Designing a nanobody against an NTF2 family protein

The target was a nuclear transport factor 2 (NTF2) family protein from Actinomycetota, possibly a single domain of a longer chain. The binder was a nanobody of 124 residues. Residues are numbered sequentially along each chain, with no antibody numbering scheme.

Target sequence: MSVHDDLLELERAAWKAFSSDGDSAAAFYEQVLARHVLMLLPGGLVIDDRAQIVDSMRGAPWTSFELSNERVLQLTEGSAVGAYQATARRGKSDYTALFNSTYVREGDSWRLAVHQQTPV

Starting nanobody: QVQLVESGGGLVQAGGSLTLSCVASGRTSSNNLMGWFRQAPGKEREFVAAIFGSRGSTNYADSVKGRFTISRDDAKNTVYLQMNSLKPEETAVYYCAAKLDLFDIYNEDDYEYWGQGTQVTVSS

Folding the sequences together gives this model.
Amino acid sequence: MSVHDDLLELERAAWKAFSSDGDSAAAFYEQVLARHVLMLLPGGLVIDDRAQIVDSMRGAPWTSFELSNERVLQLTEGSAVGAYQATARRGKSDYTALFNSTYVREGDSWRLAVHQQTPV
Amino acid sequence: QVQLVESGGGLVQAGGSLTLSCVASGRTSSNNLMGWFRQAPGKEREFVAAIFGSRGSTNYADSVKGRFTISRDDAKNTVYLQMNSLKPEETAVYYCAAKLDLFDIYNEDDYEYWGQGTQVTVSS
Repeated sequence: MSVHDDLLELERAAWKAFSSDGDSAAAFYEQVLARHVLMLLPGGLVIDDRAQIVDSMRGAPWTSFELSNERVLQLTEGSAVGAYQATARRGKSDYTALFNSTYVREGDSWRLAVHQQTPV
Repeated sequence: QVQLVESGGGLVQAGGSLTLSCVASGRTSSNNLMGWFRQAPGKEREFVAAIFGSRGSTNYADSVKGRFTISRDDAKNTVYLQMNSLKPEETAVYYCAAKLDLFDIYNEDDYEYWGQGTQVTVSS
């Protein structure tokens, strides 16, 4: 499997977890986060605490999502960026943003080190 | 199951200050995104400010930046909105709201829990 496929599979798995329930999303992130993490989120929110990041994933599930314009940029043998647009819906909410997820290799696994959302 | 109760509203002269409080009860966490919205008579409800996390990451609507400050006291499960240099157009019902995740912080439709609101009236 290419790095491209690996990263996009991870991002799709994250969105499936976001769309099931908050405990599933939190469990997914607990396993996928790198040792050191940074999230830059809408409204200038910055989070670097693993426990807070995992708990912030316990939101209401999305009822649908669509990823588009997927790109992967491999920076080094052990670091790569997945980027895409997501559109997601729940209740009356319709959220669209550009996503940047930077993964690093820790052993044999890709782990999420940096995550950024840019709402459109 | 989060209940939100606002307090601290009232009548204030233009240029004055007021502090709103929002007490949360039930299943609460420092990981909730807590926000304030307001609705003036005849207008749509609008975002005012939000706070997340123990380090207090904050965001403000452009119209209130520099005059309003959102803060939290986790020991009391309370979020505050300090409003300084109040203007008559800020007369509104102010609502506390909460959600568990950090998606789409400006959209009122994405907030899961709401208080009943507290009236703020700014007289000229």

The site on the target combined a strand spanning L41 to I47, a helix and loop running from Q52 to W62, and a stretch from R90 to Y95. Every structure and binding outcome here was predicted by computer, and none was measured in an experiment.

At the start, the nanobody's CDR1 met the target's helix, and its CDR2 lay along the strand. In CDR3, L102 rested against the target's L41, L45, I47 and S56, while F103 sat among the target's W15, F18, W62, Y95, F99 and Q117. The binder's D101 and D110 both formed salt bridges with the target's R90. Each step mutated the current lead, the best design so far, which was initially this nanobody.

The first step, S54->R, probably left the binder holding the target about as tightly as before. This CDR2 serine had hydrogen-bonded to the target's Q52, which the arginine only grazed. That bond appeared dispensable, and the lead was unchanged.

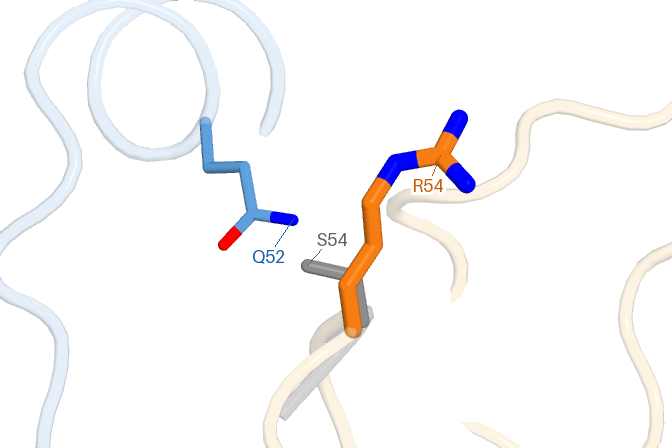
S54->R beside the target's Q52, with the old side chain in gray, the new one in orange and target residues in blue. Only one of the repeated predictions is pictured each time, with dashes for its possible hydrogen bonds; the text counts only contacts that most of the models share.

With I105->W and D110->Y, both in CDR3, the complex was likely far looser than with the current lead. The model could not place this variant reliably. I105 had only brushed the target's P42, G43 and L45, whereas D110 had paired with its R90 and hydrogen-bonded to its S93. Losing that charge or crowding in a tryptophan could each have been responsible.

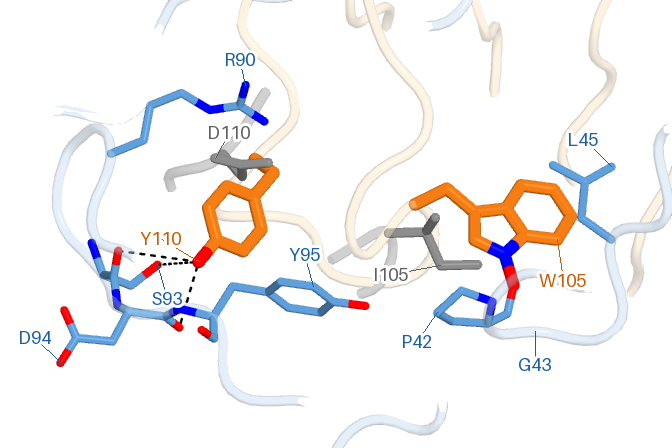
D110->Y and I105->W with the target's P42, G43, L45, R90, S93, D94 and Y95.

The combination of S54->T in CDR2 with D101->Y and I105->S in CDR3 was predicted to reduce affinity sharply. No trustworthy binding arrangement emerged. Tyrosine could not reproduce D101's salt bridge to the target's R90, making it a plausible culprit, although the other mutations may have contributed.

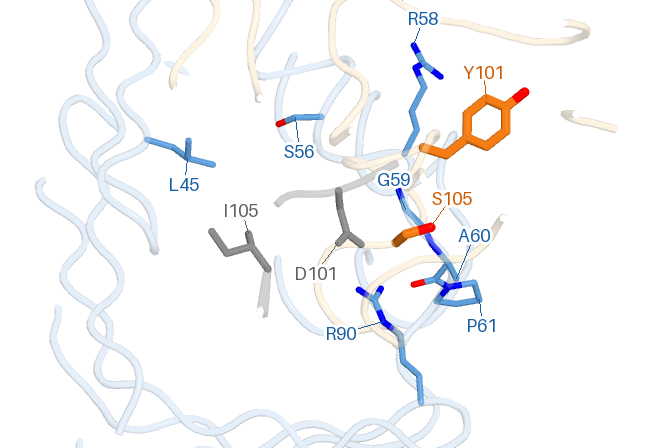
D101->Y and I105->S, laid onto the earlier design's pose, with the target's L45, S56, R58 to P61 and R90.

Next, S57->F, N59->Q and N107->S together fell below the current lead in predicted binding. In CDR2, S57 and N59 had hydrogen-bonded to the target's backbone at V46 and G43, respectively, while N107 in CDR3 had just reached its S93. Bonds to a backbone demand the right reach and direction, so the CDR2 mutations may have spoiled the fit, but the variant's placement was too uncertain to tell.

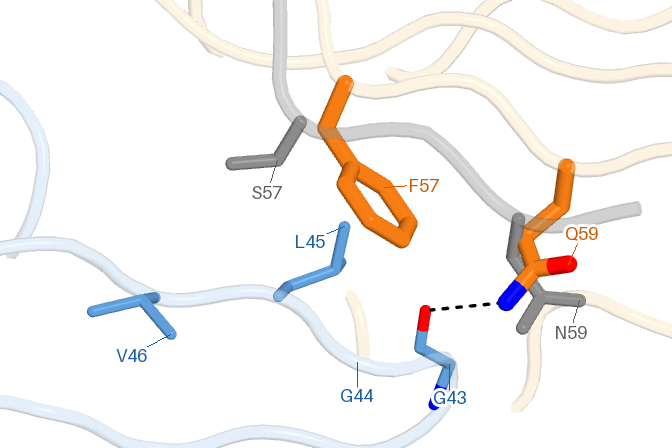
S57->F and N59->Q along the target's G43, G44, L45 and V46.

The CDR3 mutations L100->W and I105->L were expected to make little difference to binding. Tryptophan leaned on the target's R58 as leucine had, and L105 made firmer contact with the target's L45. Neither the extra bulk nor the closer contact brought an evident benefit, so the lead stayed.

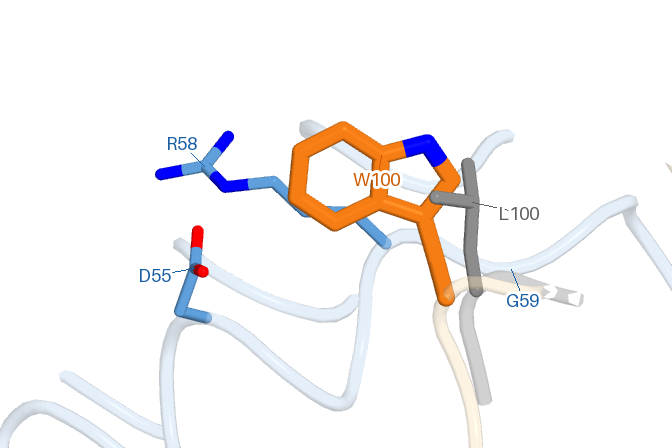
L100->W near the target's D55, R58 and G59.

The model indicated that T58->F with F103->G greatly weakened the interface. It found no dependable position for the binder. T58 in CDR2 had only skimmed the target's G43 and L45, but F103 had occupied the aromatic pocket around the target's W15, F18 and W62. Glycine would leave that pocket empty, the likelier explanation of the two.

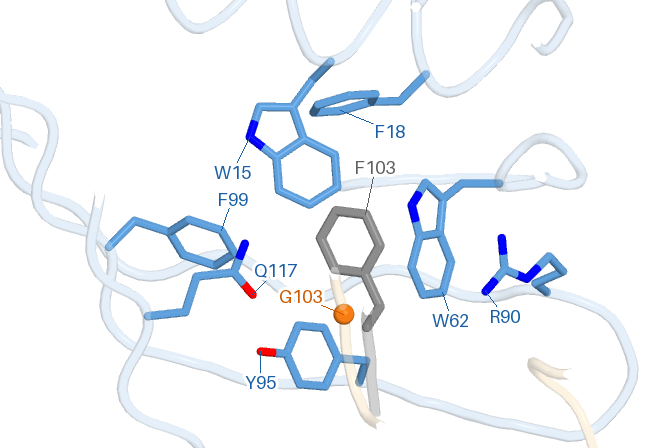
F103->G among the target's W15, F18, W62, R90, Y95, F99 and Q117.

N31->D and D109->N probably left binding as tight as in the current lead, which was retained. In CDR1, N31 had touched the target's Q52 and hydrogen-bonded to its D55; aspartate lost that bond and put a like charge beside D55. In CDR3, N109 stayed against the target's K92. Either both mutations mattered little or their effects canceled.

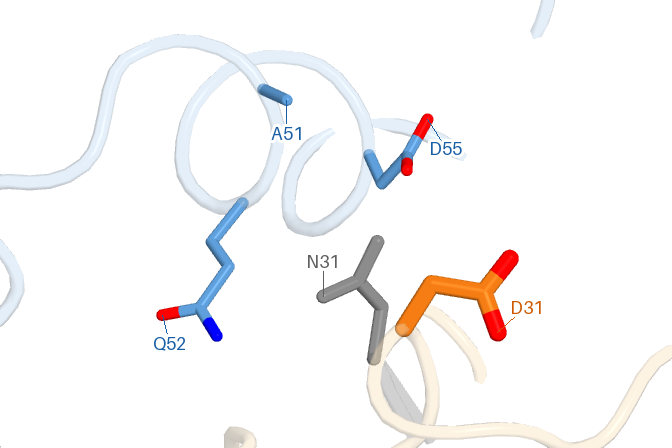
N31->D near the target's A51, Q52 and D55.

The complex bearing N31->A was likely no different in strength, and the lead again stood. Alanine made no lasting contact with the target, but the binder's neighboring N32 gained a hydrogen bond to the backbone of the target's D55. CDR1 seemed able to engage this helix in more than one way.

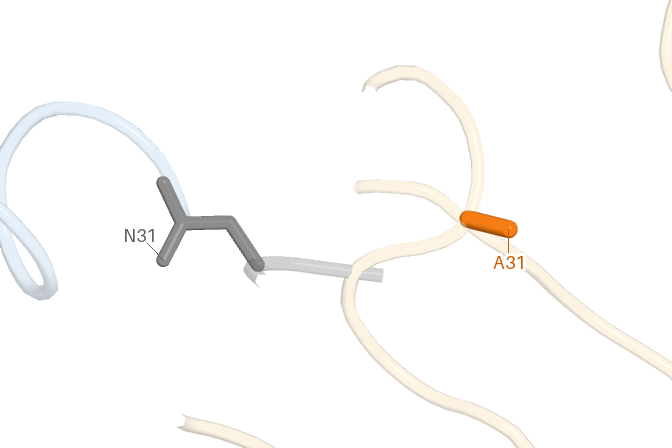
N31->A, with the old binder laid onto the new pose and no target residue close enough to be drawn.

Together, S54->P, F103->M and D109->R were predicted to be strongly affinity-reducing. The binder's position became uncertain. Methionine is hydrophobic but lacks a flat ring to fit the target's aromatic pocket. Proline could also have distorted CDR2, and arginine brought positive charge toward the target's K92, so no single cause could be assigned.

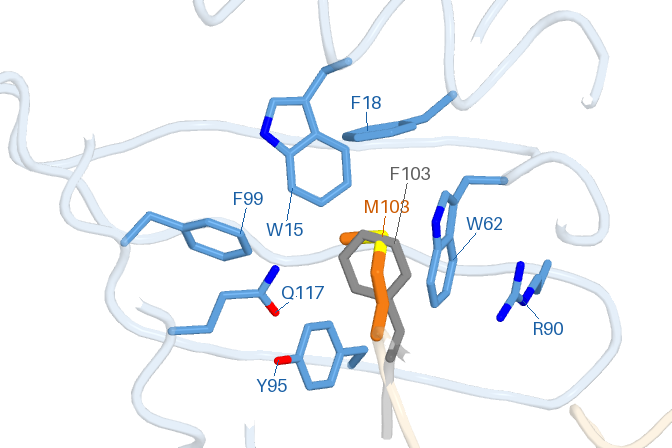
F103->M among the target's W15, F18, W62, R90, Y95, F99 and Q117.

L102->T came out level with the current lead in predicted binding and was not kept. The smaller CDR3 residue lost the target's I47, retained its L41, L45 and S56, and added hydrogen bonds to the backbone of S56. Amid small shifts elsewhere, these polar bonds may have offset the lost hydrophobic contact.

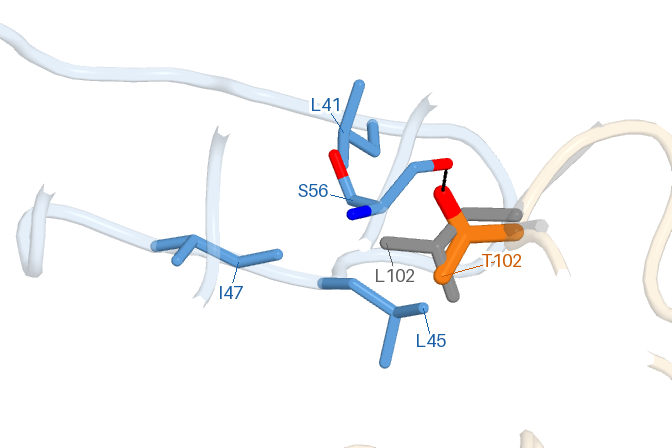
L102->T with the target's L41, L45, I47 and S56.

N31->S with S57->Q was expected to make the binder bind better. In CDR1, S31 traded the hydrogen bond to the target's D55 for one to the backbone of its Q52, and the binder's S29 took over bonding to D55. In CDR2, Q57 preserved the bond to the backbone of the target's V46 and rested against V46 instead of L45. Either rearrangement could have supplied the gain, and both mutations entered the new lead.

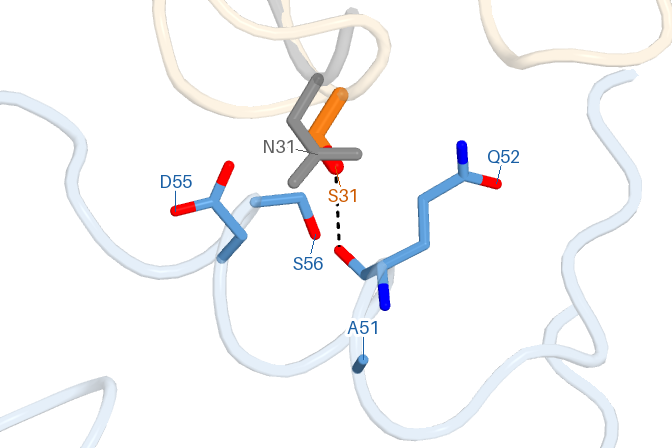
N31->S beside the target's A51, Q52, D55 and S56.

According to the model, L100->G strengthened the interface. Leucine had leaned on the target's R58, whereas glycine lay lightly along the stretch from D55 to G59. The binder's D101 gained contact with the target's M57, and its N32 bonded to the backbone of the target's D55, although the S29 bond was lost. Since tryptophan here had brought no evident gain, glycine's flexibility or small size may have let CDR3 settle more comfortably. This variant became the current lead.

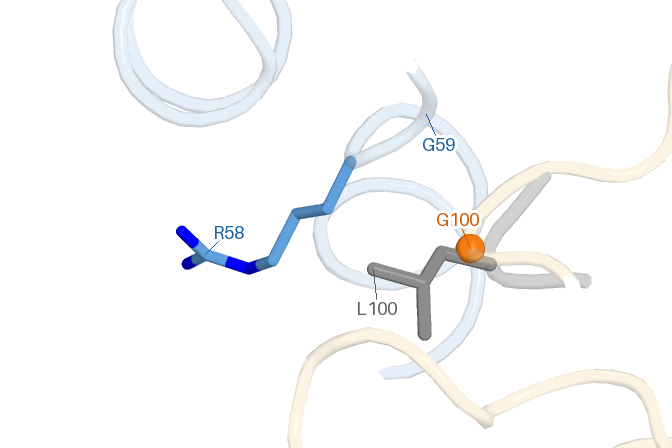
L100->G beside the target's R58 and G59.

The CDR3 mutations Y106->Q, D109->S and D110->E probably left the binder holding the target less tightly. E110 retained the interactions with the target's R90 and S93, and S109 touched its K92 and S93. Q106, however, lost the tyrosine's contact with the target's G43. A ring can lie flat over a glycine, so this loss may have mattered, though the longer acid at 110 could also have strained the loop.

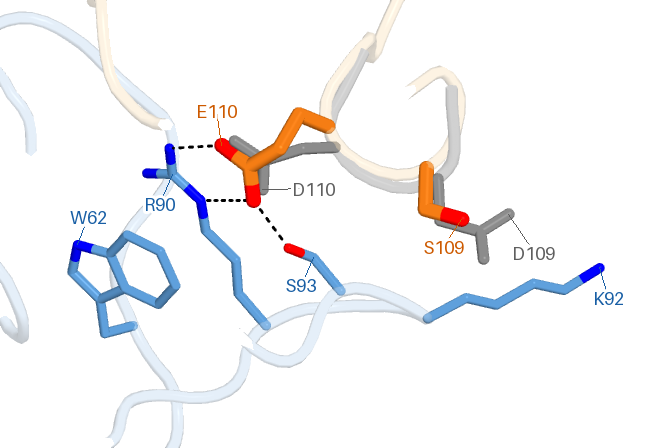
D110->E and D109->S with the target's W62, R90, K92 and S93.

With N32->Y, S54->R and D109->Y, the complex was likely tighter than with the current lead, and all three were carried forward. Y32 gave up CDR1's bond to the backbone of the target's D55. S54 had by now drifted out of regular contact, and R54 bonded to the target's Q52 through its own backbone. Y109 stayed against the target's K92, where a ring might suit the long lysine side chain, and the binder's E112 reached the target's G59. S54->R alone had been neutral in the starting design, but the credit here could not be divided.

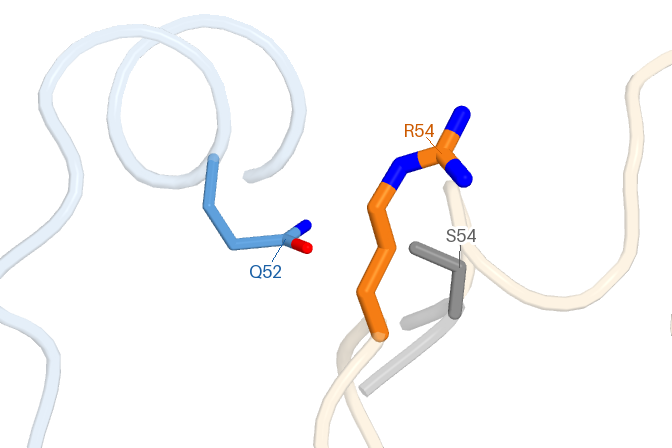
S54->R beside the target's Q52.

L33->D was predicted to cause a large loss of affinity. This CDR1 leucine had scarcely reached the target's L45, and aspartate added hydrogen bonds to its Q52 and S56. However, the binder's F52 lost its contacts with the target's I47, Q52 and S56, shifting onto L45. The leucine may have been supporting F52, and new hydrogen bonds might not repay the cost of partly burying a charge.

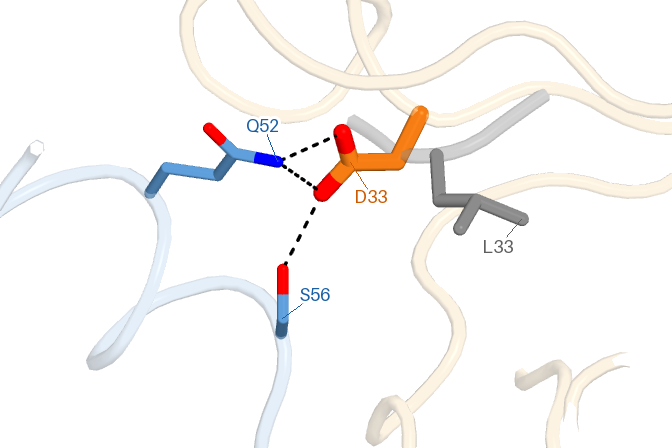
L33->D with the target's Q52 and S56, the old binder laid onto the new pose.

Y109->F was on a par with the current lead in computed binding, so tyrosine stayed. Phenylalanine lay against the target's K92 just as tyrosine had, suggesting that the hydroxyl contributed little.

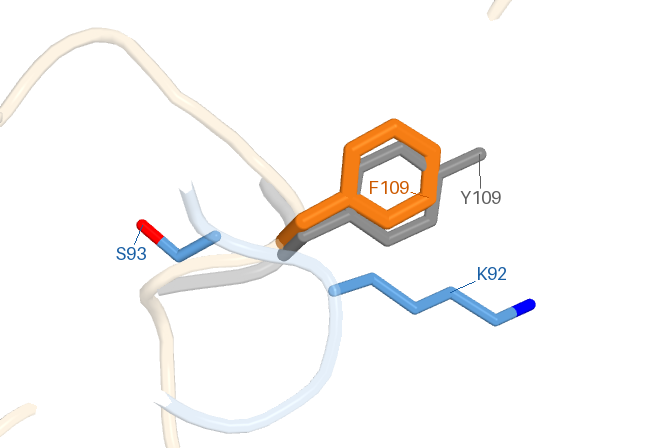
Y109->F beside the target's K92 and S93.

D101->W was expected to make the binder bind far worse. Tryptophan spread across the target's F18, A25, M57, G59 and A60, with hydrogen bonds to the target's backbone, but the salt bridge to its R90 vanished. The earlier variant with tyrosine here had also fared badly. Both results suggested that R90 needed this acidic partner, and that a broader contact surface could not replace it.

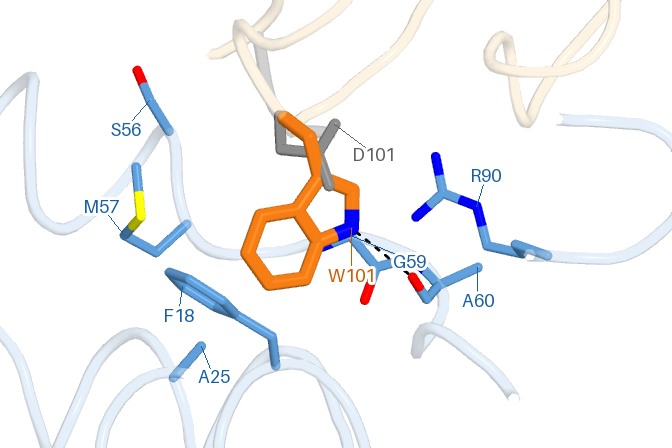
D101->W with the target's F18, A25, S56, M57, G59, A60 and R90.

The best design overall carried N31->S, N32->Y, S54->R, S57->Q, L100->G and D109->Y. It was predicted to bind far better than the starting nanobody, with a confidently modelled interface in which the binder's G100 formed a backbone-to-backbone hydrogen bond with the target's R58.

Final nanobody: QVQLVESGGGLVQAGGSLTLSCVASGRTSSSYLMGWFRQAPGKEREFVAAIFGRRGQTNYADSVKGRFTISRDDAKNTVYLQMNSLKPEETAVYYCAAKGDLFDIYNEYDYEYWGQGTQVTVSS

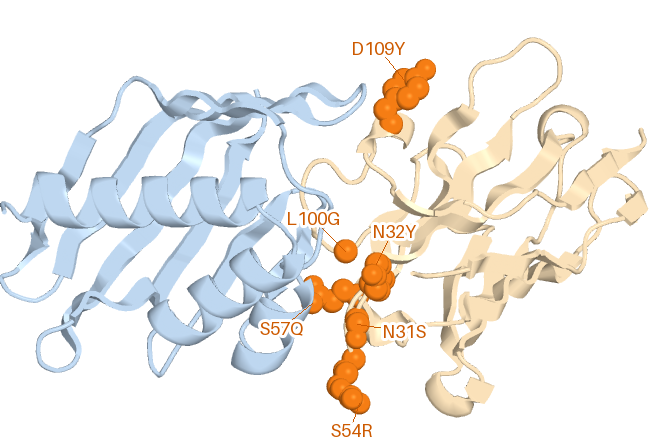
The whole final complex, with the target in pale blue, the binder in pale orange and side chains that differ from the start as orange spheres.

Taken together, the predictions favored an interface carried by CDR3. They supported an acid at binder position 101, and probably 110, facing the target's R90, and phenylalanine at 103 in the aromatic pocket, although the mutations at 103 and 110 were never made alone. Leucine or threonine served at 102, and glycine was preferred at 100. Tyrosine at 106 seemed worth keeping, and either tyrosine or phenylalanine suited 109 beside the target's K92. In CDR2, the favored designs kept polar residues at 57 and 59 bonded to the target's strand backbone, with F52 against its I47 and S56. Binder positions 31 and 54 were more forgiving. The predictions argued against putting an acid in place of the binder's L33, removing the ring from its F103, or trading its D101 salt bridge for aromatic bulk.